The target is a bacterial thymidylate kinase: MSLFITFEGGEGSGKSTQARALHQRLSSMDIPALLTHEPGGIPLGHEIRRWLKGDRANDKVDVDPLTELLLFNASRAQLVAAVIRPALKRETAVICDRFFHSTIAYQGYGRGLDLDLIEAANNIATQGLRPDLVVLLDIPVGQGLSRKKLKDRFEREELAFHQRVRQGYLEMAKKDPRRWLLIDSSLPKRDIERQIWEEVEQLLPRERKGVENGVEKR

The starting design is a 68-residue minibinder: RRFRFDFGDFNLDSSHMDRTLRLLVRIFRDMRRDHGDDDADAVLDFVLDFFARFGGDDEVRELIADLL

Folding the sequences together gives this model.
Amino acid sequence: MSLFITFEGGEGSGKSTQARALHQRLSSMDIPALLTHEPGGIPLGHEIRRWLKGDRANDKVDVDPLTELLLFNASRAQLVAAVIRPALKRETAVICDRFFHSTIAYQGYGRGLDLDLIEAANNIATQGLRPDLVVLLDIPVGQGLSRKKLKDRFEREELAFHQRVRQGYLEMAKKDPRRWLLIDSSLPKRDIERQIWEEVEQLLPRERKGVENGVEKR
Amino acid sequence: RRFRFDFGDFNLDSSHMDRTLRLLVRIFRDMRRDHGDDDADAVLDFVLDFFARFGGDDEVRELIADLL
Repeated sequence: MSLFITFEGGEGSGKSTQARALHQRLSSMDIPALLTHEPGGIPLGHEIRRWLKGDRANDKVDVDPLTELLLFNASRAQLVAAVIRPALKRETAVICDRFFHSTIAYQGYGRGLDLDLIEAANNIATQGLRPDLVVLLDIPVGQGLSRKKLKDRFEREELAFHQRVRQGYLEMAKKDPRRWLLIDSSLPKRDIERQIWEEVEQLLPRERKGVENGVEKR
Repeated sequence: RRFRFDFGDFNLDSSHMDRTLRLLVRIFRDMRRDHGDDDADAVLDFVLDFFARFGGDDEVRELIADLL
């Protein structure tokens, strides 16, 4: 039994913090779990990230939306093939900070690329792999952006771009509420962690290690 | 052999596709140099599959071969 969980949300929503907290929680219960992220997570992804984020000083590469889409999906194809699928085959849970839903939100709703094109590219890159749970950390755009000290290329986009991204996430969660967990990320960090755990715990296999404390079940 | 891109209903400029392919190939070459051929296979497979779906198969393969 394998479990694949992704974290999604706009800038400053706390995805990495909550993904690490979930990973630490699973580890503390001796549940094998891998934490990764996009873009990045592997050496190839690191190079692609430099092009996509414009994080280097004087990096003024003008990356058009189609190039953006394809670079994200190239990184994703490698991450899925080299890291995510092998881990899931070993029954290791995978927690991924951003996945193909980020491409729908940013390149689709944000940039205005054709959603059917994006779906086709995502399907090729993932080979049909989908998360069991998508955790959406929702925050008002202005609040999320104010949390960022150093802005990358996406964070420097106009407010309207980020509003379209947020709207895209909310639409995806509304269309598939059984797979999406929508959380108000302005809540205290511990409350967010609790809500995530309540959902994740329901997805865990009914393994004997939790049931073998049944002495009290009398 | 002339290169053509067929995106069906997608409204994509061929000049954007050329820039995108050149950037992808450059990244692919950097990966092979830095990380070996096996690490690059998934990226190459993605590029070939994407452009085969949205471009002519022979034309896409020749373009990629010429750029690599």

The site on the target is mostly helical. Its nonpolar residues include Leu44, Ile48, Leu66, Leu70, Leu71, Leu117 and Ile124, with polar ones such as Glu47, Arg50 and Gln78 among them. Every structure and binding effect here is a computed prediction, and none of these binders has been made or tested. The starting design cannot be placed on the target with confidence.

The first variant changes leucine 12 to tyrosine, in a binder loop, and is expected to be a stronger binder. Tyr12 makes no consistent contact with the target, and there is no reliable earlier pose to compare with, so the contacts leave the gain unexplained. This becomes the best design so far, and the base for further changes.

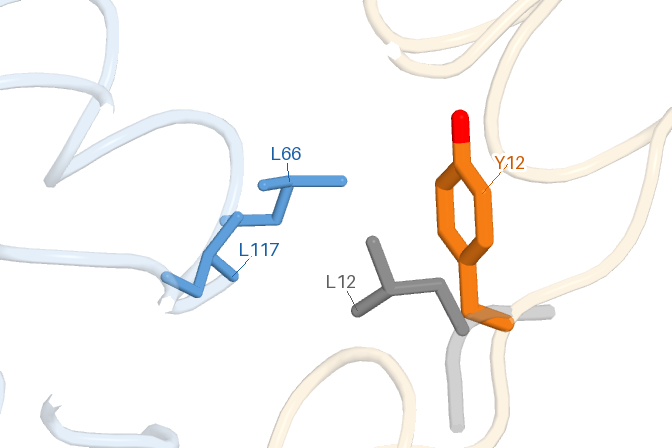
Leucine 12 to tyrosine beside target Leu66 and Leu117, with the old side chain in gray, the new one in orange and target residues in blue. These views use one predicted model apiece and draw its polar contacts as dashes; the text follows the consensus of the predictions, so the two can differ.

Changing phenylalanine 46 to arginine, in the binder's second helix, gives what is expected to be a weaker binder. Phe46 rests against target Leu70, Asn73, Ala74, Ala121, Ile124 and Ala125, and with arginine the pose becomes uncertain. This largely nonpolar patch probably suits an aromatic ring much better than a charge that must give up its surrounding water. Phe46 stays.

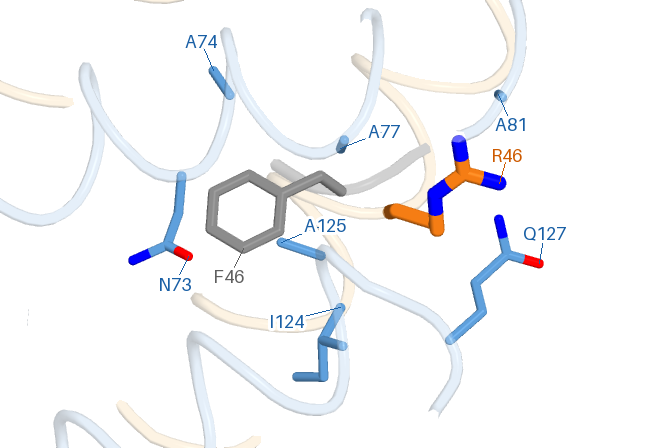
Phenylalanine 46 to arginine, with target residues including Asn73, Ala74, Ile124 and Ala125.

Four changes come together next: phenylalanine 3 to tryptophan, aspartate 6 to arginine, glycine 8 to glutamine and phenylalanine 46 to glutamate. A weaker binder is expected, and the set is dropped. The three loop positions had no steady hold on the target, whereas Phe46 covered the nonpolar patch. Putting a charge there is the likeliest reason no reliable pose emerges, though the loop changes may contribute.

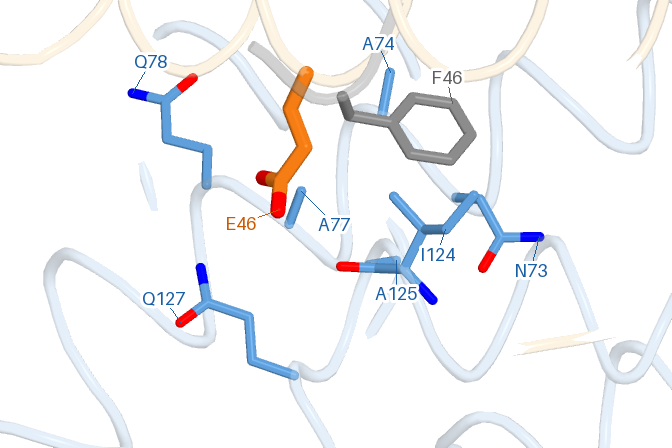
Phenylalanine 46 to glutamate, laid onto the earlier design's pose near target Asn73, Ala74, Ile124 and Ala125.

With aspartate 41 changed to alanine, in the second helix, predicted binding is about the same. Neither side chain keeps a contact with the target in this pose, which may be why removing the charge matters so little. The design keeps Asp41.

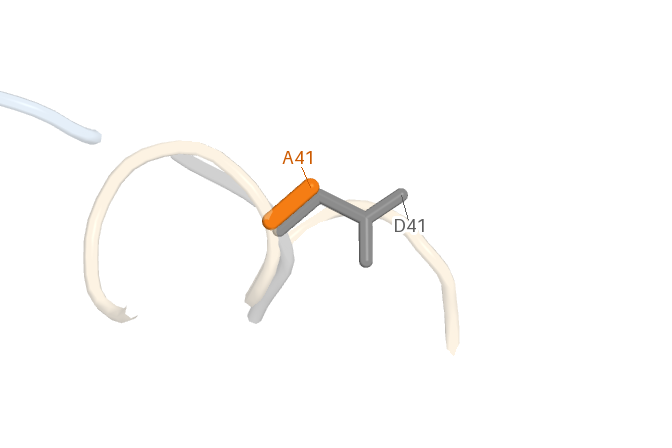
Aspartate 41 to alanine, with no target residue near enough to draw.

The next variant combines histidine 35 to phenylalanine, alanine 40 to threonine, alanine 52 to asparagine and leucine 67 to threonine. It is expected to bind more strongly. In the first helix, His35 only grazed target Pro43, while Phe35 lies against Pro43, Leu44 and Glu47. Thr40 now brushes target Leu44 and Gln78, and binder positions 52 and 67 remain out of contact.

Elsewhere, the binder's Ala42 backbone gains a hydrogen bond to target Gln78, Tyr12 gains one to the backbone of target Leu66, and Phe10 meets target Gly112. Binder Thr20 loses its hydrogen bond to target Thr67, and Arg26 leaves target Trp51. The larger nonpolar ring at position 35 is a plausible source of the gain, but no change is tested alone. All four carry forward.

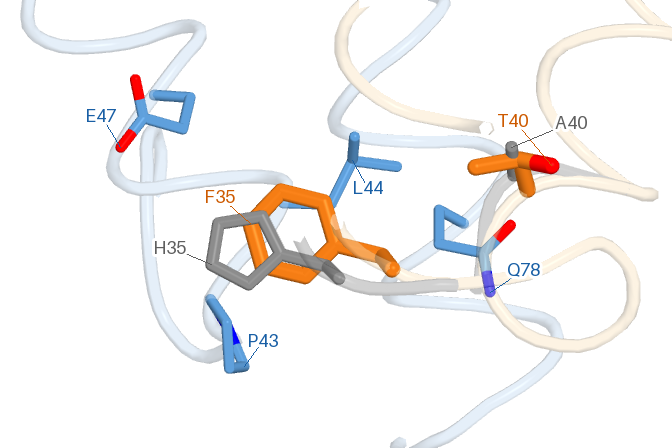
Histidine 35 to phenylalanine and alanine 40 to threonine, with target Pro43, Leu44, Glu47 and Gln78.

A stronger binder is expected from methionine 31 to leucine, in the first helix. Both side chains sit against target Leu44, Glu47 and Ile48, and binder Thr20 loses its packing on target Thr67, so the contacts alone do not explain the result. Perhaps the branched, less flexible leucine fits the same space more snugly. Leu31 joins the best design so far.

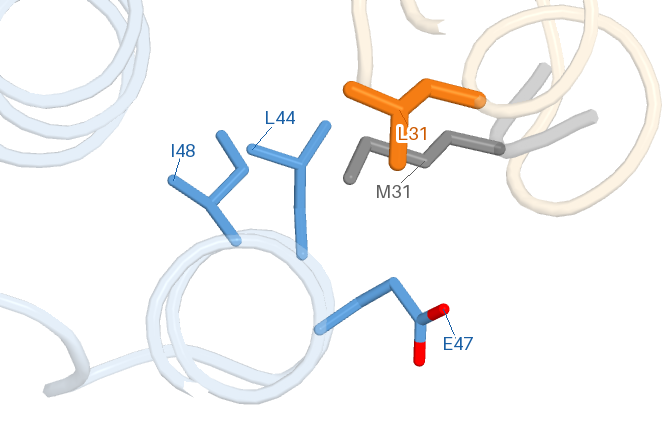
Methionine 31 to leucine, against target Leu44, Glu47 and Ile48.

Changing that leucine 31 to aspartate is expected to make a far weaker binder. The packing on target Leu44, Glu47 and Ile48 gives way to an uncertain pose. Aspartate probably fits badly on two counts: it offers little nonpolar surface, and it brings a negative charge close to Glu47. Leucine remains.

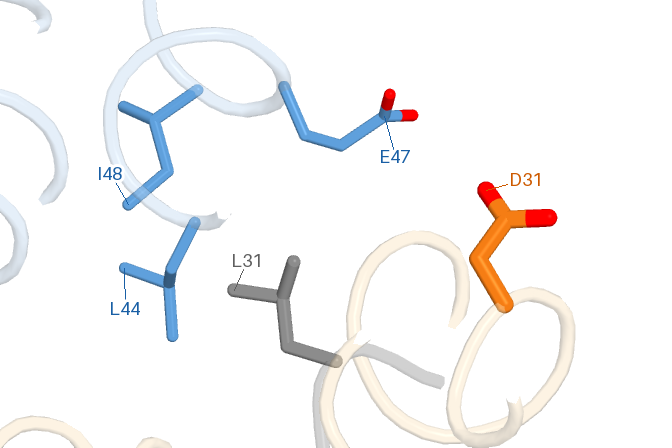
Leucine 31 to aspartate, laid onto the earlier design's pose by target Leu44, Glu47 and Ile48.

Phenylalanine 5 to leucine, leucine 24 to methionine and phenylalanine 46 to serine together yield a much weaker predicted binder, and are not kept. Phe5 had touched target Leu117, and Leu24 had covered target Thr67, Leu70 and Leu71, but the variant has no dependable pose. Its first two changes preserve nonpolar character, while small, polar serine would leave the Phe46 patch uncovered. That makes serine the main suspect, without proving it responsible.

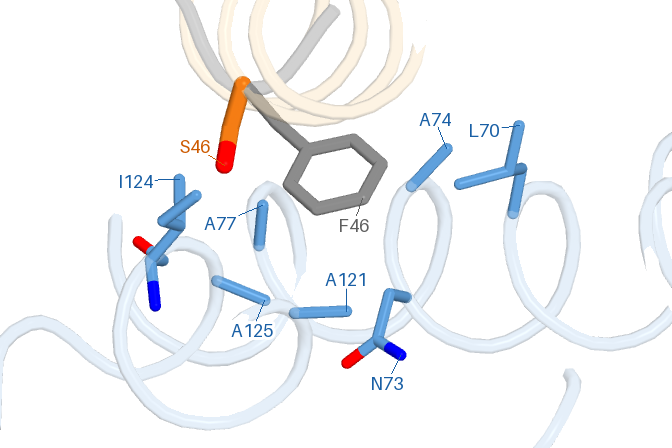
Phenylalanine 46 to serine, laid onto the earlier design's pose near target Leu70, Ala74, Ala121 and Ile124.

Another variant makes phenylalanine 10 to tyrosine, leucine 23 to phenylalanine, leucine 24 to asparagine and leucine 31 to serine. It is expected to be a far weaker binder and is set aside. Phe10 had met target Pro65 and Arg111, and Leu23 target Val61, while Leu24 and Leu31 faced the target's leucines. Now the binder cannot be placed reliably. Two polar replacements along the first helix's nonpolar face could account for this, although the four effects cannot be separated.

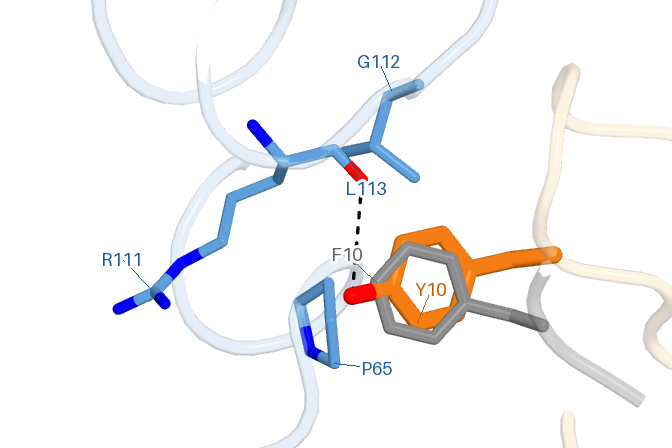
Phenylalanine 10 to tyrosine, with target Pro65, Arg111, Gly112 and Leu113.

For phenylalanine 5 to methionine, leucine 23 to glutamate and phenylalanine 54 to leucine, the prediction is a much weaker binder. Position 5 loses target Leu117 and position 23 loses target Val61. In the second helix, Phe54 had rested on target Ala120, whereas Leu54 only skims Leu117. Binder Phe10 also leaves target Pro65 and Arg111, and Val43 leaves target Leu44. The loss of packing in several places probably adds up, and none of the changes is kept.

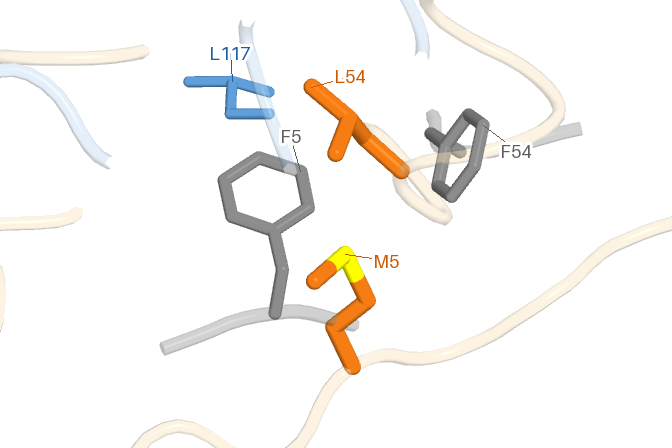
Phenylalanine 5 to methionine and phenylalanine 54 to leucine near target Leu117, with the old binder laid onto the new pose.

Threonine 40 to lysine, in the second helix, is expected to weaken binding. Thr40 packs against target Leu44 in the best design so far, but lysine makes only glancing contact with Leu44 and Gln78. The binder's loop contacts shift too: Phe7 leaves target Leu66, and Phe10 trades target Pro65 and Arg111 for Asp114. A compact side chain seems to suit this spot better than a long, charged one, and Thr40 stays.

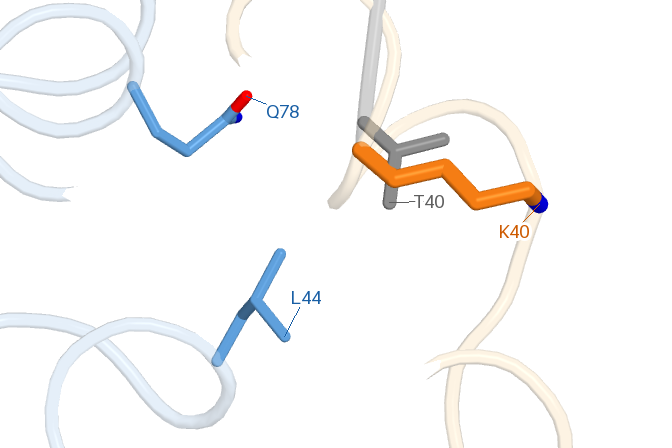
Threonine 40 to lysine, beside target Leu44 and Gln78.

Made on its own, leucine 24 to methionine is expected to give a stronger binder. Met24 keeps target Leu70 and Leu71 but gives up Thr67. In the binder's loop, Phe7 moves from target Leu66 to Tyr109, Tyr12 replaces Phe5 on target Leu117, and Phe10 loses target Arg111. Flexible methionine may preserve the nonpolar packing while letting the binder settle differently. The result also suggests that Met24 was not what hurt the earlier variant containing it. It carries forward.

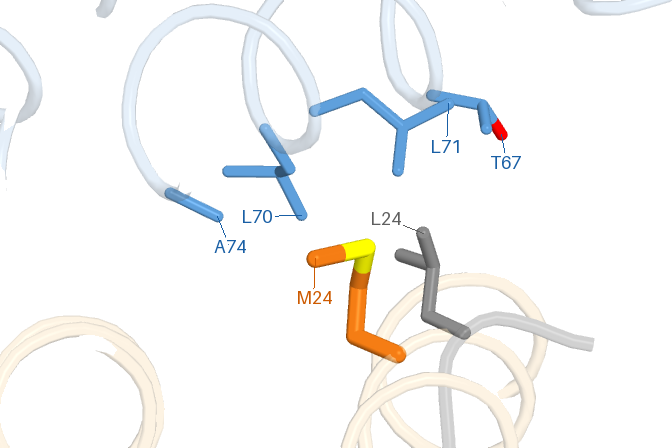
Leucine 24 to methionine, with target Thr67, Leu70, Leu71 and Ala74.

Next come aspartate 30 to serine, aspartate 34 to lysine and aspartate 49 to glutamine. This variant is expected to be a stronger binder, and all three changes are kept. Position 30 stays out of contact, and Gln49 lies against target Ile124 as the aspartate did. Asp34 had no steady partner, but Lys34 forms a salt bridge with target Glu47, although it also approaches the like-charged target Arg50. The bridge may help, as may having a neutral residue beside Ile124, but neither is isolated.

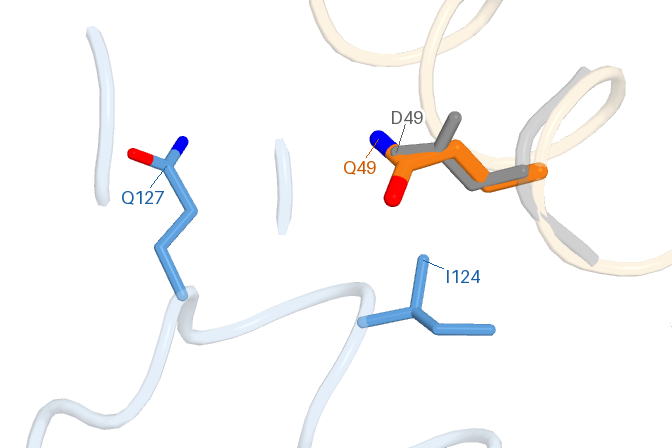
Aspartate 49 to glutamine, near target Ile124 and Gln127.

Changing aspartate 39 to glycine, in the second helix, leaves predicted binding essentially unchanged. Both residues only brush target Leu44 and Gln78, so the side chain appears to add little. Asp39 is retained.

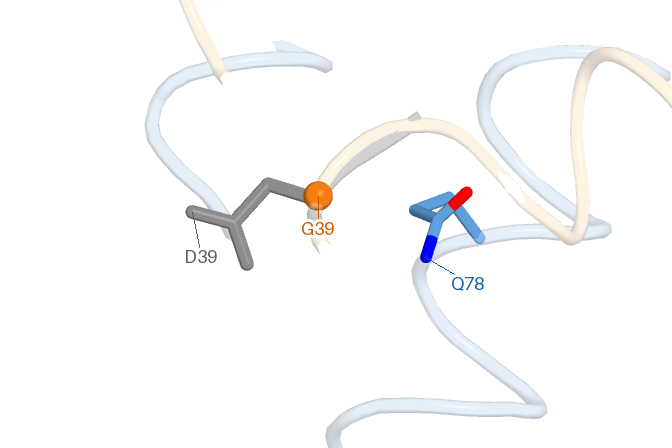
Aspartate 39 to glycine, near target Gln78.

Phenylalanine 5 to arginine is expected to bind about as well as the best design so far. Phe5 now lies against target Leu113, and arginine has no lasting contact, which suggests that this loop interaction is dispensable. The change is not adopted.

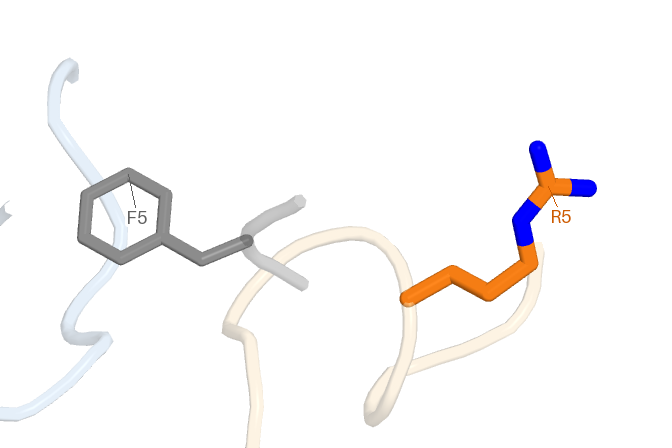
Phenylalanine 5 to arginine, with the old binder laid onto the new pose and no target residue near enough to draw.

The best design overall has a confidently modelled interface and is expected to be a far stronger binder than the start: RRFRFDFGDFNYDSSHMDRTLRLMVRIFRSLRRKFGDDDTDAVLDFVLQFFNRFGGDDEVRELIADTL

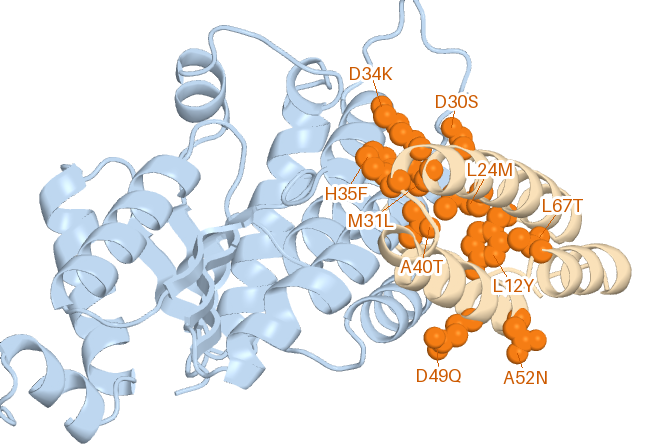
The final complex, with the target in pale blue, the binder in pale orange and side chains that differ from the start as orange spheres.

For this target, the predictions favor two binder helices with broad nonpolar faces. The first wants methionine at 24 against target Leu70 and Leu71, and leucine at 31 against target Leu44 and Ile48. The second wants phenylalanine at 46 over the patch around target Ala74, Ala121 and Ile124, and a compact residue such as threonine at 40. Binder Leu23, Ile27, Phe35, Phe50, Phe51 and Phe54 extend the packing, though their individual contributions are untested.

Polar contacts complete the modelled interface: binder Lys34 pairs with target Glu47, His16 hydrogen bonds to target Asp64, and the backbone of binder residues 41 to 43 bonds to target Gln78. Binder positions 5, 39 and 41 each tolerate the single change tried there. Above all, the predictions argue against charges at 31 and 46 and lysine at 40, and, less directly, against small polar residues at 24, 31 and 46.